# Interface substitutions in a nanobody against a phosphopantetheine attachment site

The starting design was a 113-residue nanobody (VHH), modelled against an acidic stretch of loops and helices on a phosphopantetheine attachment site from Streptosporangiales. All structures and binding outcomes described here were computed, not measured.

Target sequence: MPEPATGVFTLEDLRSMLRVDDADELTESTVDKEFEYLGYDSLAKYELISQLVRRHGIQISEETMVHLHTPRQAIDHINSLLAAASDNAVRS

Starting binder sequence: DVQLQASGGGSVQAGGSLRLSCVASQNLDNLPARGWYRQVPGSQRERVALIIGDRAFYAGSVEGRFTISRDNAKNSIYLQMNNLKPEDSAVYYCRARVGRSYWGQGTQVTVSS

A model of the two together, with the target as the first chain:
Amino acid sequence: MPEPATGVFTLEDLRSMLRVDDADELTESTVDKEFEYLGYDSLAKYELISQLVRRHGIQISEETMVHLHTPRQAIDHINSLLAAASDNAVRS
Amino acid sequence: DVQLQASGGGSVQAGGSLRLSCVASQNLDNLPARGWYRQVPGSQRERVALIIGDRAFYAGSVEGRFTISRDNAKNSIYLQMNNLKPEDSAVYYCRARVGRSYWGQGTQVTVSS
Repeated sequence: MPEPATGVFTLEDLRSMLRVDDADELTESTVDKEFEYLGYDSLAKYELISQLVRRHGIQISEETMVHLHTPRQAIDHINSLLAAASDNAVRS
Repeated sequence: DVQLQASGGGSVQAGGSLRLSCVASQNLDNLPARGWYRQVPGSQRERVALIIGDRAFYAGSVEGRFTISRDNAKNSIYLQMNNLKPEDSAVYYCRARVGRSYWGQGTQVTVSS
């Protein structure tokens, strides 16, 4: 993709942050499965939050993260935060 | 680093049982996702069972025959395999992780008809 400035967060970005390898089942066909089914609990999610702060400068509260039950939900939420950050820069 | 030692494989006739054990070099409190995988030569490694929190998940081909369990006091993960079939023959690997994975070296299970 020739447009890296959009801030779009992808499944591949999530796979990288969760250190997914060939033995893991985090793919387009499983993106709607529960994190626990895929082998990720709250500790894995805390590590994901930490990386999001470092790499993208976005924060997800613990309360919000509890309600993100699937990879798709997490990806969608992260993208909404990235979109909101872009909109704030334009309006301010 | 955590090291995992798998054992309990062997040869058994179809219909028989085996119990696999996986002992960690330290407690697994920081590695809540624990599982067993198997691989035959030339194929991708497949998940057989996962235990995470109070939940367990199984591949459809082993459901009702295999049971994953853990003993946190012994830093151990187990796989009880009942009613074994020739197609269950494989090298079995234990795994523990949160993000980064730690793998055992594998234990061979051979089921003859």

Residues are numbered sequentially along each chain, without an antibody numbering scheme.

The binder's CDR1 and CDR2 gathered around target residues 34 to 41. In CDR1, Pro32 rested on target Asp41 and Ala33 on target Gly39. In CDR2, Leu50, Ile52 and Phe57 supplied nonpolar contacts, while Arg55 formed salt bridges with target Glu34 and Glu36. In CDR3, Arg95 paired with target Asp21 and Asp24, Arg97 engaged target Asp24 and Tyr40, and Val98 lay against the target helix bearing Leu43, Ala44 and Glu47. From the framework, binder Tyr37 and Trp103 touched target Ala23, and binder Arg47 hydrogen-bonded to the backbone of target Tyr37.

Each variant was made from, and compared with, the parent sequence, meaning the best design up to that point.

## 1. F57Y

Introducing F57Y into the binder lowered its predicted affinity. Phe57 in CDR2 had lain against target Glu36 and Tyr37. Tyrosine kept those contacts and added a hydrogen bond to Glu36, so the contacts alone did not explain the decline. The starting design remained the parent sequence.

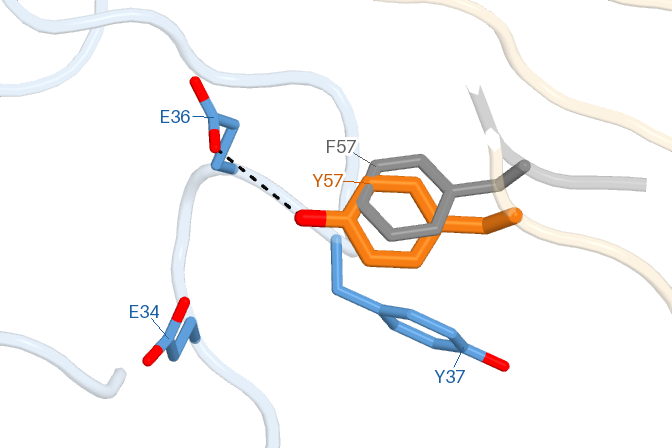
F57Y beside target Glu34, Glu36 and Tyr37, with the old side chain in gray, the new one in orange and target residues in blue. Only one of the repeated predictions is pictured each time, with dashes for its possible hydrogen bonds; only those that persist from model to model count as bonds in the text.

## 2. L50K

The computed result for L50K was much weaker binding. Binder Leu50 had covered target Gly39, and with lysine the nanobody could not be placed reliably. Because glycine offers only backbone to a neighbour, the new charge may have been buried without a partner, despite the acidic residues nearby.

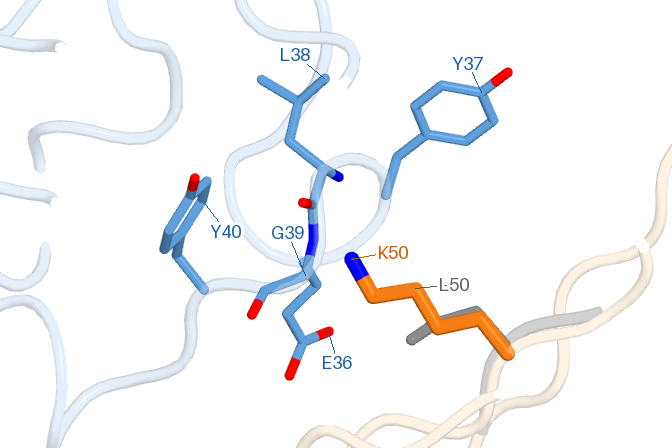
L50K overlaid on the parent's pose, with target residues Glu36 to Tyr40.

## 3. P32S+L50V+R97K

P32S+L50V+R97K greatly weakened predicted affinity. In the parent sequence, Pro32 met target Asp41, Leu50 met target Gly39, and Arg97 combined a salt bridge to target Asp24 with hydrogen bonding and close contact at target Tyr40. The variant yielded no dependable complex, and the loss could not be assigned to any single substitution.

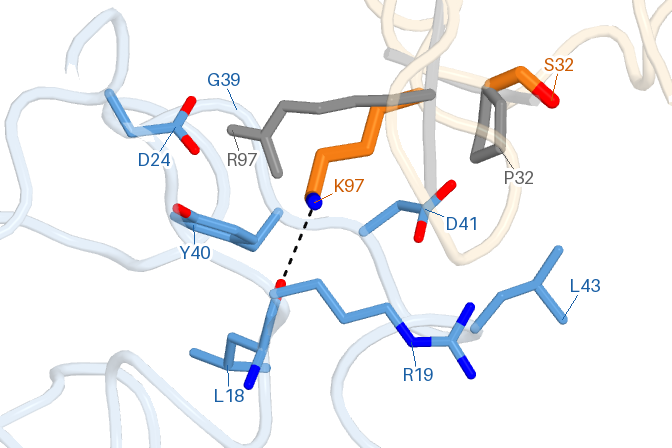
R97K and P32S, with target residues including Asp24, Tyr40 and Asp41.

## 4. P32A

The P32A variant's affinity was predicted to stay about level with that of the parent sequence. Alanine only grazed target Asp41, where proline had rested. Binder Arg97 also lost its hydrogen bond to target Tyr40, and binder Val98 lost contact with target Leu43 and Ala44. These losses apparently cost little here, but the substitution was not carried forward.

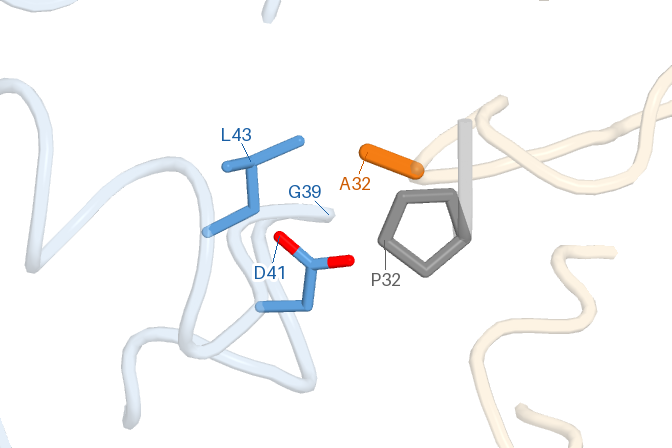
P32A near target Gly39, Asp41 and Leu43.

## 5. R55L

Against the parent sequence, the R55L variant lost heavily on predicted affinity. Binder Arg55 had formed salt bridges with target Glu34 and Glu36, and without it the model found no convincing arrangement. Leucine cannot pair with carboxylates, which suggested that this patch needed a positive partner.

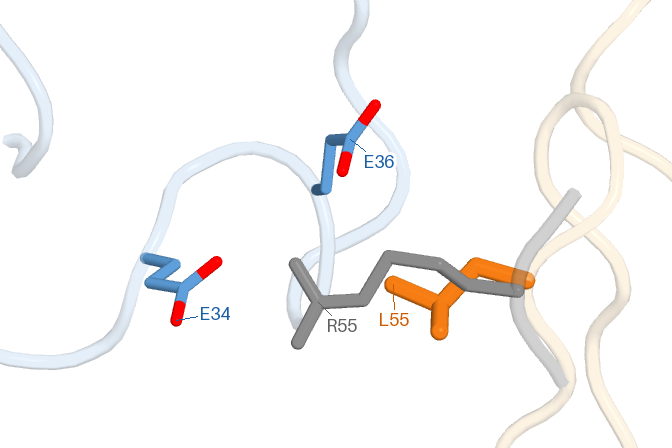
R55L superimposed on the parent's pose, beside target Glu34 and Glu36.

## 6. F57A

In modelled binding, the F57A variant was severely impaired. Alanine removed the ring that had leaned on target Glu36 and Tyr37, and the binder's placement became uncertain. The aromatic surface probably mattered, although the result with tyrosine indicated that keeping a ring was not enough to match phenylalanine.

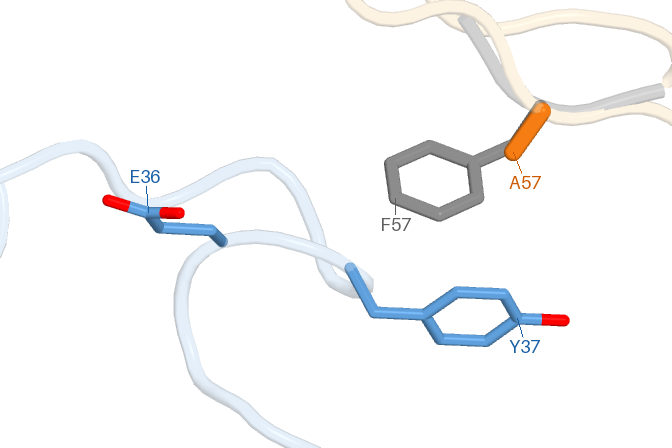
F57A next to target Glu36 and Tyr37.

## 7. V98R

Introducing V98R into CDR3 raised predicted affinity. Valine had touched target Leu43, Ala44 and Glu47, whereas arginine stayed against Leu43 and formed a salt bridge with target Asp41. Its hydrocarbon stem and charged tip plausibly suited this mixture of nonpolar and acidic groups.

Elsewhere, binder Tyr37 and Arg47 gained polar contacts with target Glu25, and binder Leu50 moved from target Gly39 to target Tyr37. Binder Tyr37 left target Ala23, and binder Arg95 lost its salt bridge to target Asp21. This variant became the parent sequence.

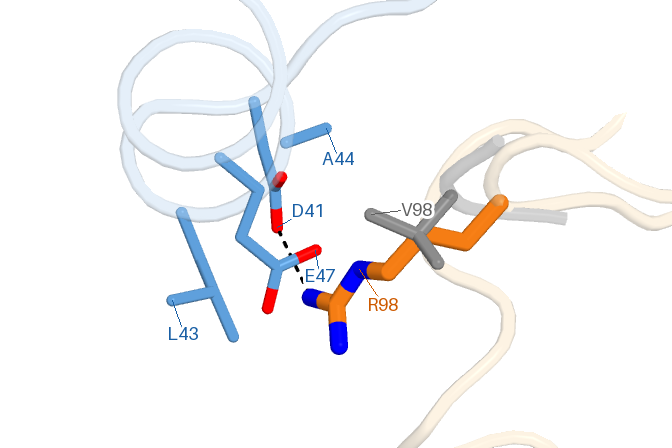
V98R with target Asp41, Leu43, Ala44 and Glu47.

## 8. R55K

Computed binding for R55K was essentially unaltered. Lysine lay against target Glu36 and kept that salt bridge, though not the one to target Glu34, while binder Ser101 gained a hydrogen bond to target Asp22. Set beside R55L, this suggested that positive charge mattered more than the exact side chain. The parent sequence kept Arg55.

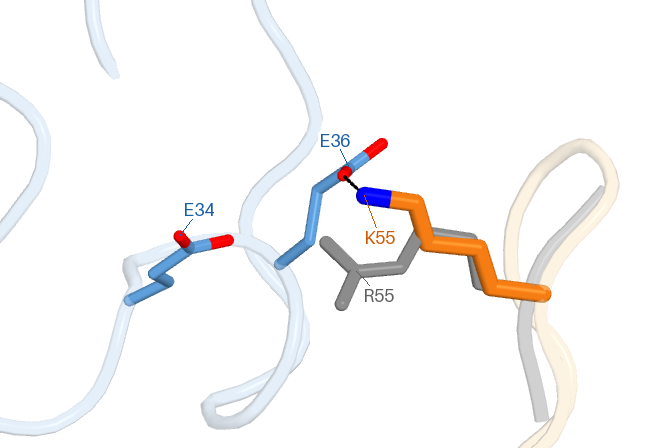
R55K beside target Glu34 and Glu36.

## 9. L50V+G99P+R100S

L50V+G99P+R100S sharply weakened predicted affinity. Beforehand, binder Leu50 had contacted target Tyr37, binder Gly99 had only brushed target Asp22, and binder Arg100 had lacked a consistent partner. No trustworthy complex emerged. Proline may have constrained CDR3, or the shorter valine may have left a gap, but the substitutions were not tested separately.

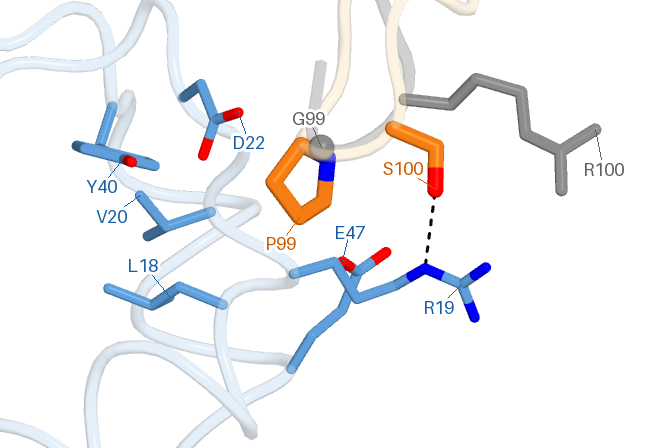
G99P and R100S, with target residues including Leu18, Arg19 and Asp22.

## 10. G99L

The G99L variant's affinity was predicted to rise above that of the parent sequence. Where glycine had scarcely reached target Asp22, leucine settled among target Leu18, Tyr40, Ala44 and Glu47, probably covering a partly hydrophobic surface that had gone unused.

Its CDR3 neighbours also gained contacts: Arg97 with target Tyr40, Arg98 with target Ala44, and Arg100 with target Arg19. Binder Leu50 lost touch with target Tyr37, and binder Arg95 lost a salt bridge to target Glu25. G99L was carried forward alongside V98R.

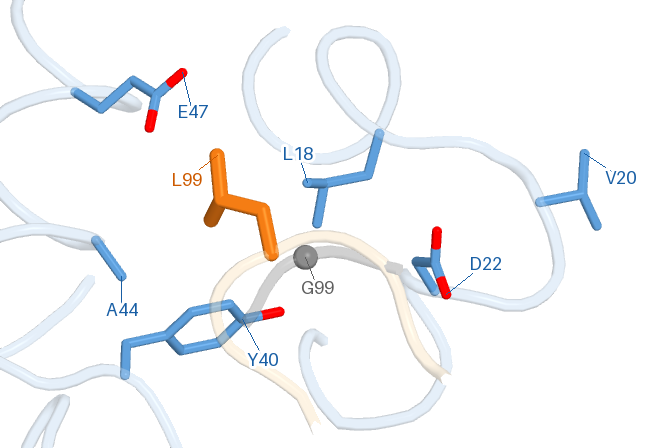
G99L among target residues including Leu18, Tyr40, Ala44 and Glu47.

## 11. P32A

Against the updated parent sequence, the P32A variant lost on predicted affinity. Alanine still touched target Asp41, as proline had, but binder Arg100 lost contact with target Arg19. That small difference did not clearly explain the result. The same substitution had been neutral in variant 4, so its effect appeared to depend on the CDR3 sequence.

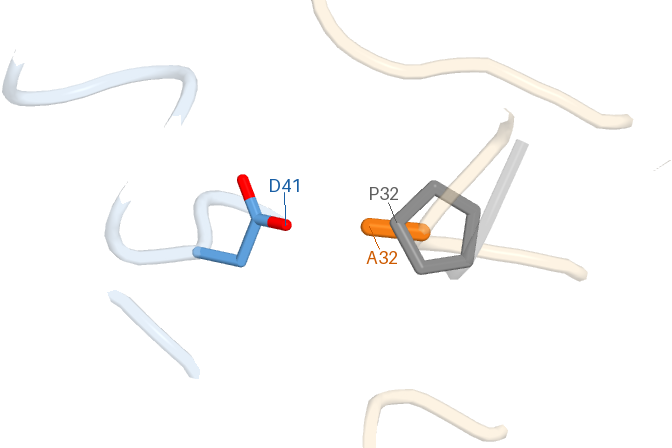
P32A beside target Asp41.

## 12. I52K

Predicted binding was greatly impaired in the I52K variant. Binder Ile52 had spanned target Glu36, Gly39, Tyr40 and Asp41. Lysine touched only Glu36 and Asp41, forming a salt bridge with neither. Binder Arg55 lost its pairing with target Glu34, although binder Arg95 gained one with target Glu25. The position seemed to need a close nonpolar fit over the target loop more than an added charge.

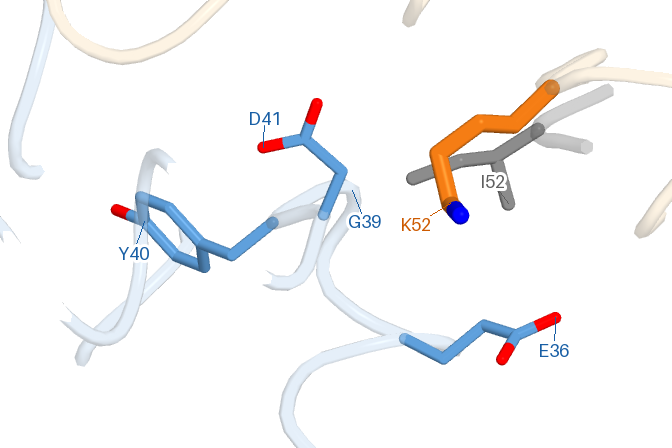
I52K with target Glu36, Gly39, Tyr40 and Asp41.

## 13. R97Y+L99I+S101K

Introducing R97Y+L99I+S101K raised the binder's predicted affinity. Binder Arg97 had touched target Tyr40 and hydrogen-bonded to the backbone of target Asp22. Tyrosine instead bonded to the backbone of target Leu38 and lay across target Gly39 and Tyr40. Binder Ile99 kept leucine's contacts with target Leu18, Ala44 and Glu47, exchanging Tyr40 for Arg19. At binder position 101, serine's hydrogen bonds to target Asp22 gave way to bonds from lysine to target Tyr40 and the backbone of target Leu18 and Arg19.

CDR3 may thus have fitted more closely around target Tyr40, though no single substitution could be credited. All three entered the parent sequence.

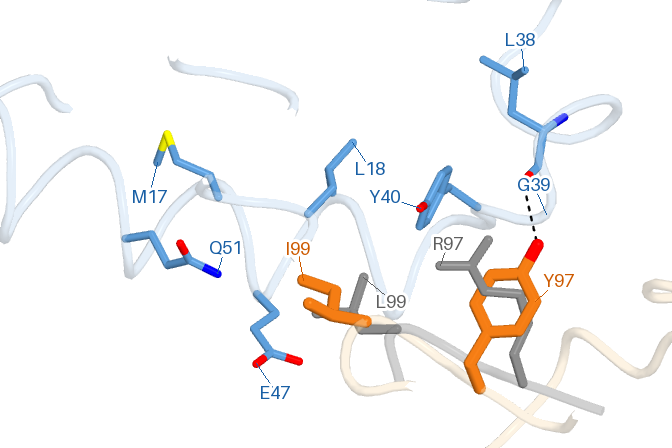
L99I and R97Y, with target residues including Leu18, Leu38, Gly39, Tyr40 and Glu47.

## 14. R98L

Much weaker binding was computed for R98L. In this parent sequence, Arg98 lay along target Leu43 and Ala44, and its salt bridge now went to target Glu47. The leucine variant could not be positioned with confidence. Together with arginine's earlier advantage over valine, this suggested that nonpolar contact alone served the site less well.

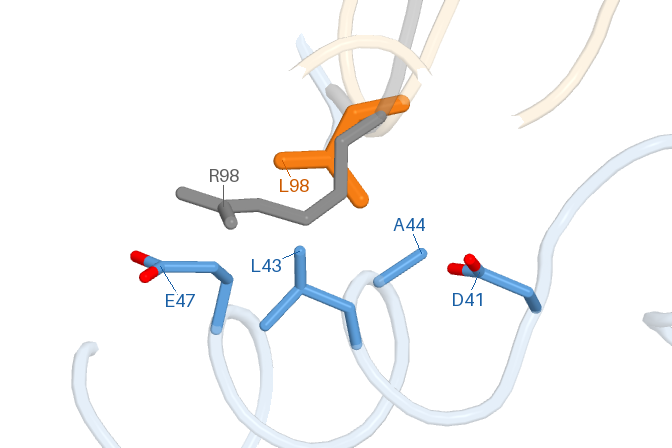
R98L near target Asp41, Leu43, Ala44 and Glu47.

## 15. R95E

R95E drastically weakened predicted affinity. Binder Arg95 had formed salt bridges with target Asp21 and Asp24, and reversing its charge left no well-defined complex. Loss of those pairings, compounded by repulsion from the acidic loop, was the likely cause.

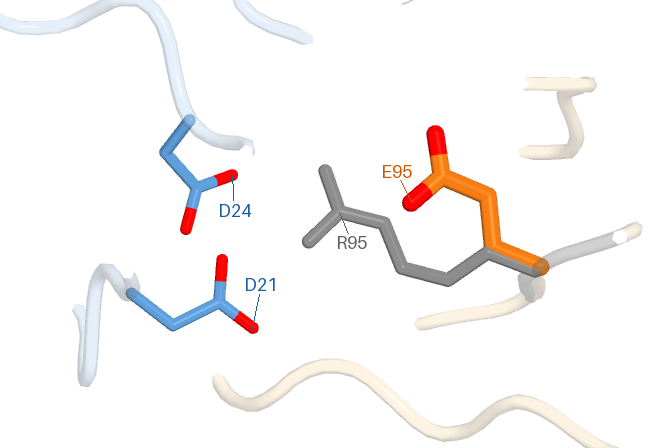
R95E overlaid on the parent's pose, beside target Asp21 and Asp24.

## 16. L50G+I52V+R95N

The L50G+I52V+R95N variant's predicted affinity sank far below that of the parent sequence. Binder Gly50 and Asn95 made no lasting target contact, giving up leucine's contact with target Gly39 and arginine's salt bridges to target Asp21 and Asp24. Binder Val52 still reached target Glu36 and Gly39, but no longer Tyr40 or Asp41.

The nanobody also shifted, separating its Pro32, Tyr37 and Ile99 from target Asp41, Ala23 and Leu18, respectively. Reduced bulk and lost charge could both have contributed.

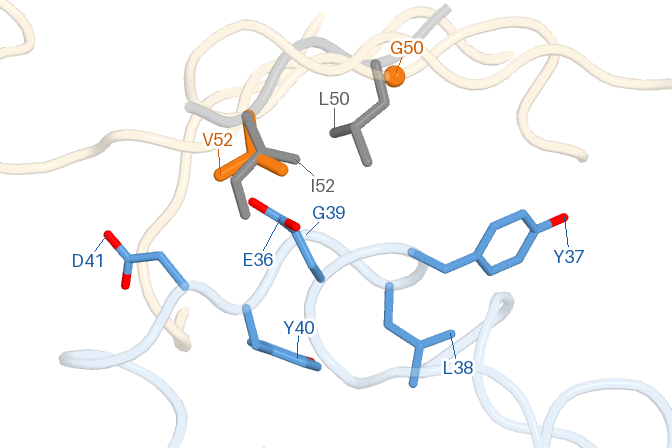
I52V and L50G, with target residues Glu36 to Asp41.

## 17. D29E+R95Y+Y97L

Against the parent sequence, D29E+R95Y+Y97L lost by a wide margin on predicted affinity. Binder Asp29 had no regular target partner, whereas Arg95 had paired with target Asp21 and Asp24, and Tyr97 had engaged target Leu38, Gly39 and Tyr40. The variant's orientation was unresolved. The substitutions at 95 and 97 seemed the likelier causes, but their effects could not be separated.

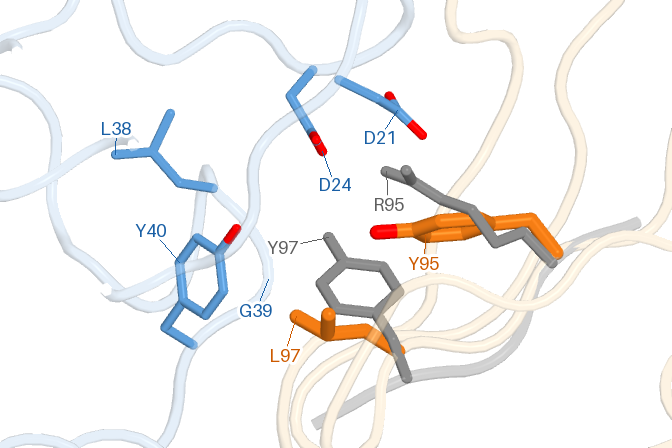
Y97L and R95Y superimposed on the parent's pose, with target Asp21, Asp24, Leu38, Gly39 and Tyr40.

## 18. Y97N

In modelled binding, the Y97N variant was strongly impaired. Binder Tyr97 had covered target Gly39 and Tyr40 while bonding to the backbone of target Leu38, and no reliable complex was obtained without it. Asparagine can form hydrogen bonds, but it probably lacked the reach and surface that tyrosine, and earlier arginine, had provided.

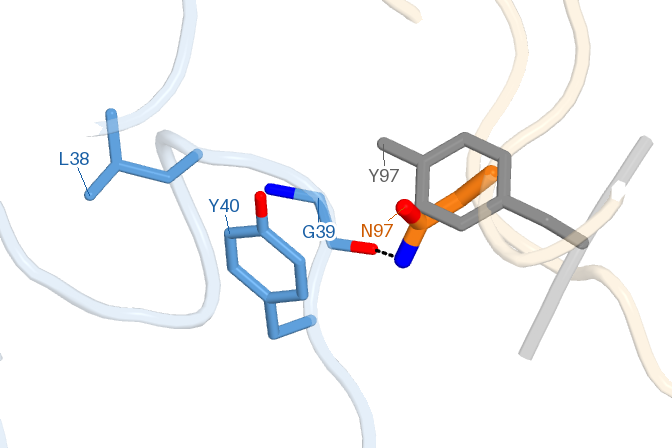
Y97N next to target Leu38, Gly39 and Tyr40.

## 19. K101M

Introducing K101M into the binder greatly lowered its predicted affinity. Binder Lys101 had hydrogen-bonded to target Tyr40 and the backbone of target Leu18 and Arg19, and with methionine the placement was uncertain. Methionine is similar in size but has no ammonium group, which pointed to lysine's charged, hydrogen-bonding tip as the useful feature. The substitution was not kept.

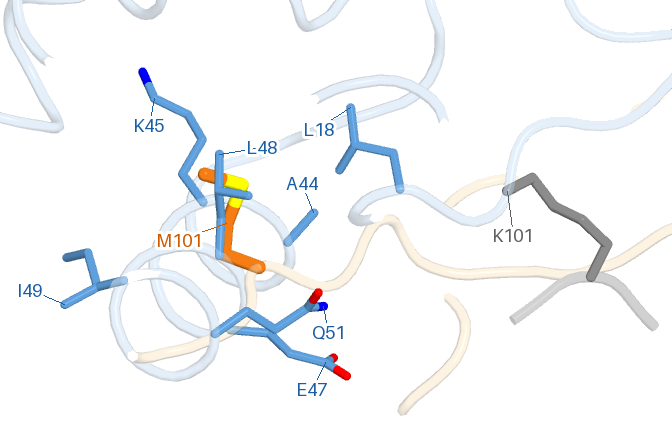
K101M overlaid on the parent's pose, with target residues including Leu18, Ala44, Glu47 and Leu48.

## The final design and what the predictions favored

The best design was variant 13, which differed from the start by R97Y+V98R+G99I+S101K, all in CDR3. It was predicted to bind far better than the starting design, and its interface was modelled with confidence.

Final binder sequence: DVQLQASGGGSVQAGGSLRLSCVASQNLDNLPARGWYRQVPGSQRERVALIIGDRAFYAGSVEGRFTISRDNAKNSIYLQMNNLKPEDSAVYYCRAYRIRKYWGQGTQVTVSS

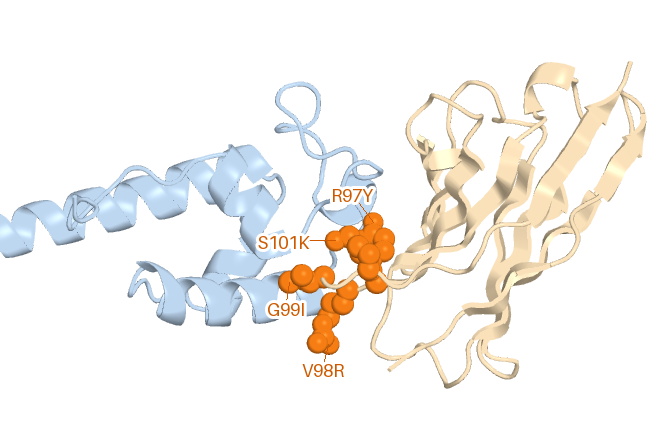
The whole final complex, with the target in pale blue, the binder in pale orange and side chains that differ from the start as orange spheres.

The predictions favored positive charge where it had a specific partner. Binder position 55 took arginine or lysine facing target Glu36, Arg95 faced target Asp21 and Asp24, and Arg98 reached target Asp41 or Glu47 while lying along the helix. Binder Lys101 supplied hydrogen bonds to target Tyr40 and the backbone of target Leu18 and Arg19.

Over target residues 36 to 41, they favored close nonpolar contact from binder Pro32, Leu50, Ile52 and Phe57, with Tyr97 adding a ring and a hydrogen bond to the target backbone. Binder position 99 was best filled by leucine or isoleucine, against target Leu18 and Ala44. Binder Ala33, Tyr37, Arg47 and Trp103 also lined the interface but were never varied.

The predictions argued against lysine at binder positions 50 and 52, however acidic the surroundings, and against removing or reversing the positive charge at 55, 95, 98 or 101. They also disfavored replacing the rings at 57 and 97 with small side chains, or adding a hydroxyl to Phe57.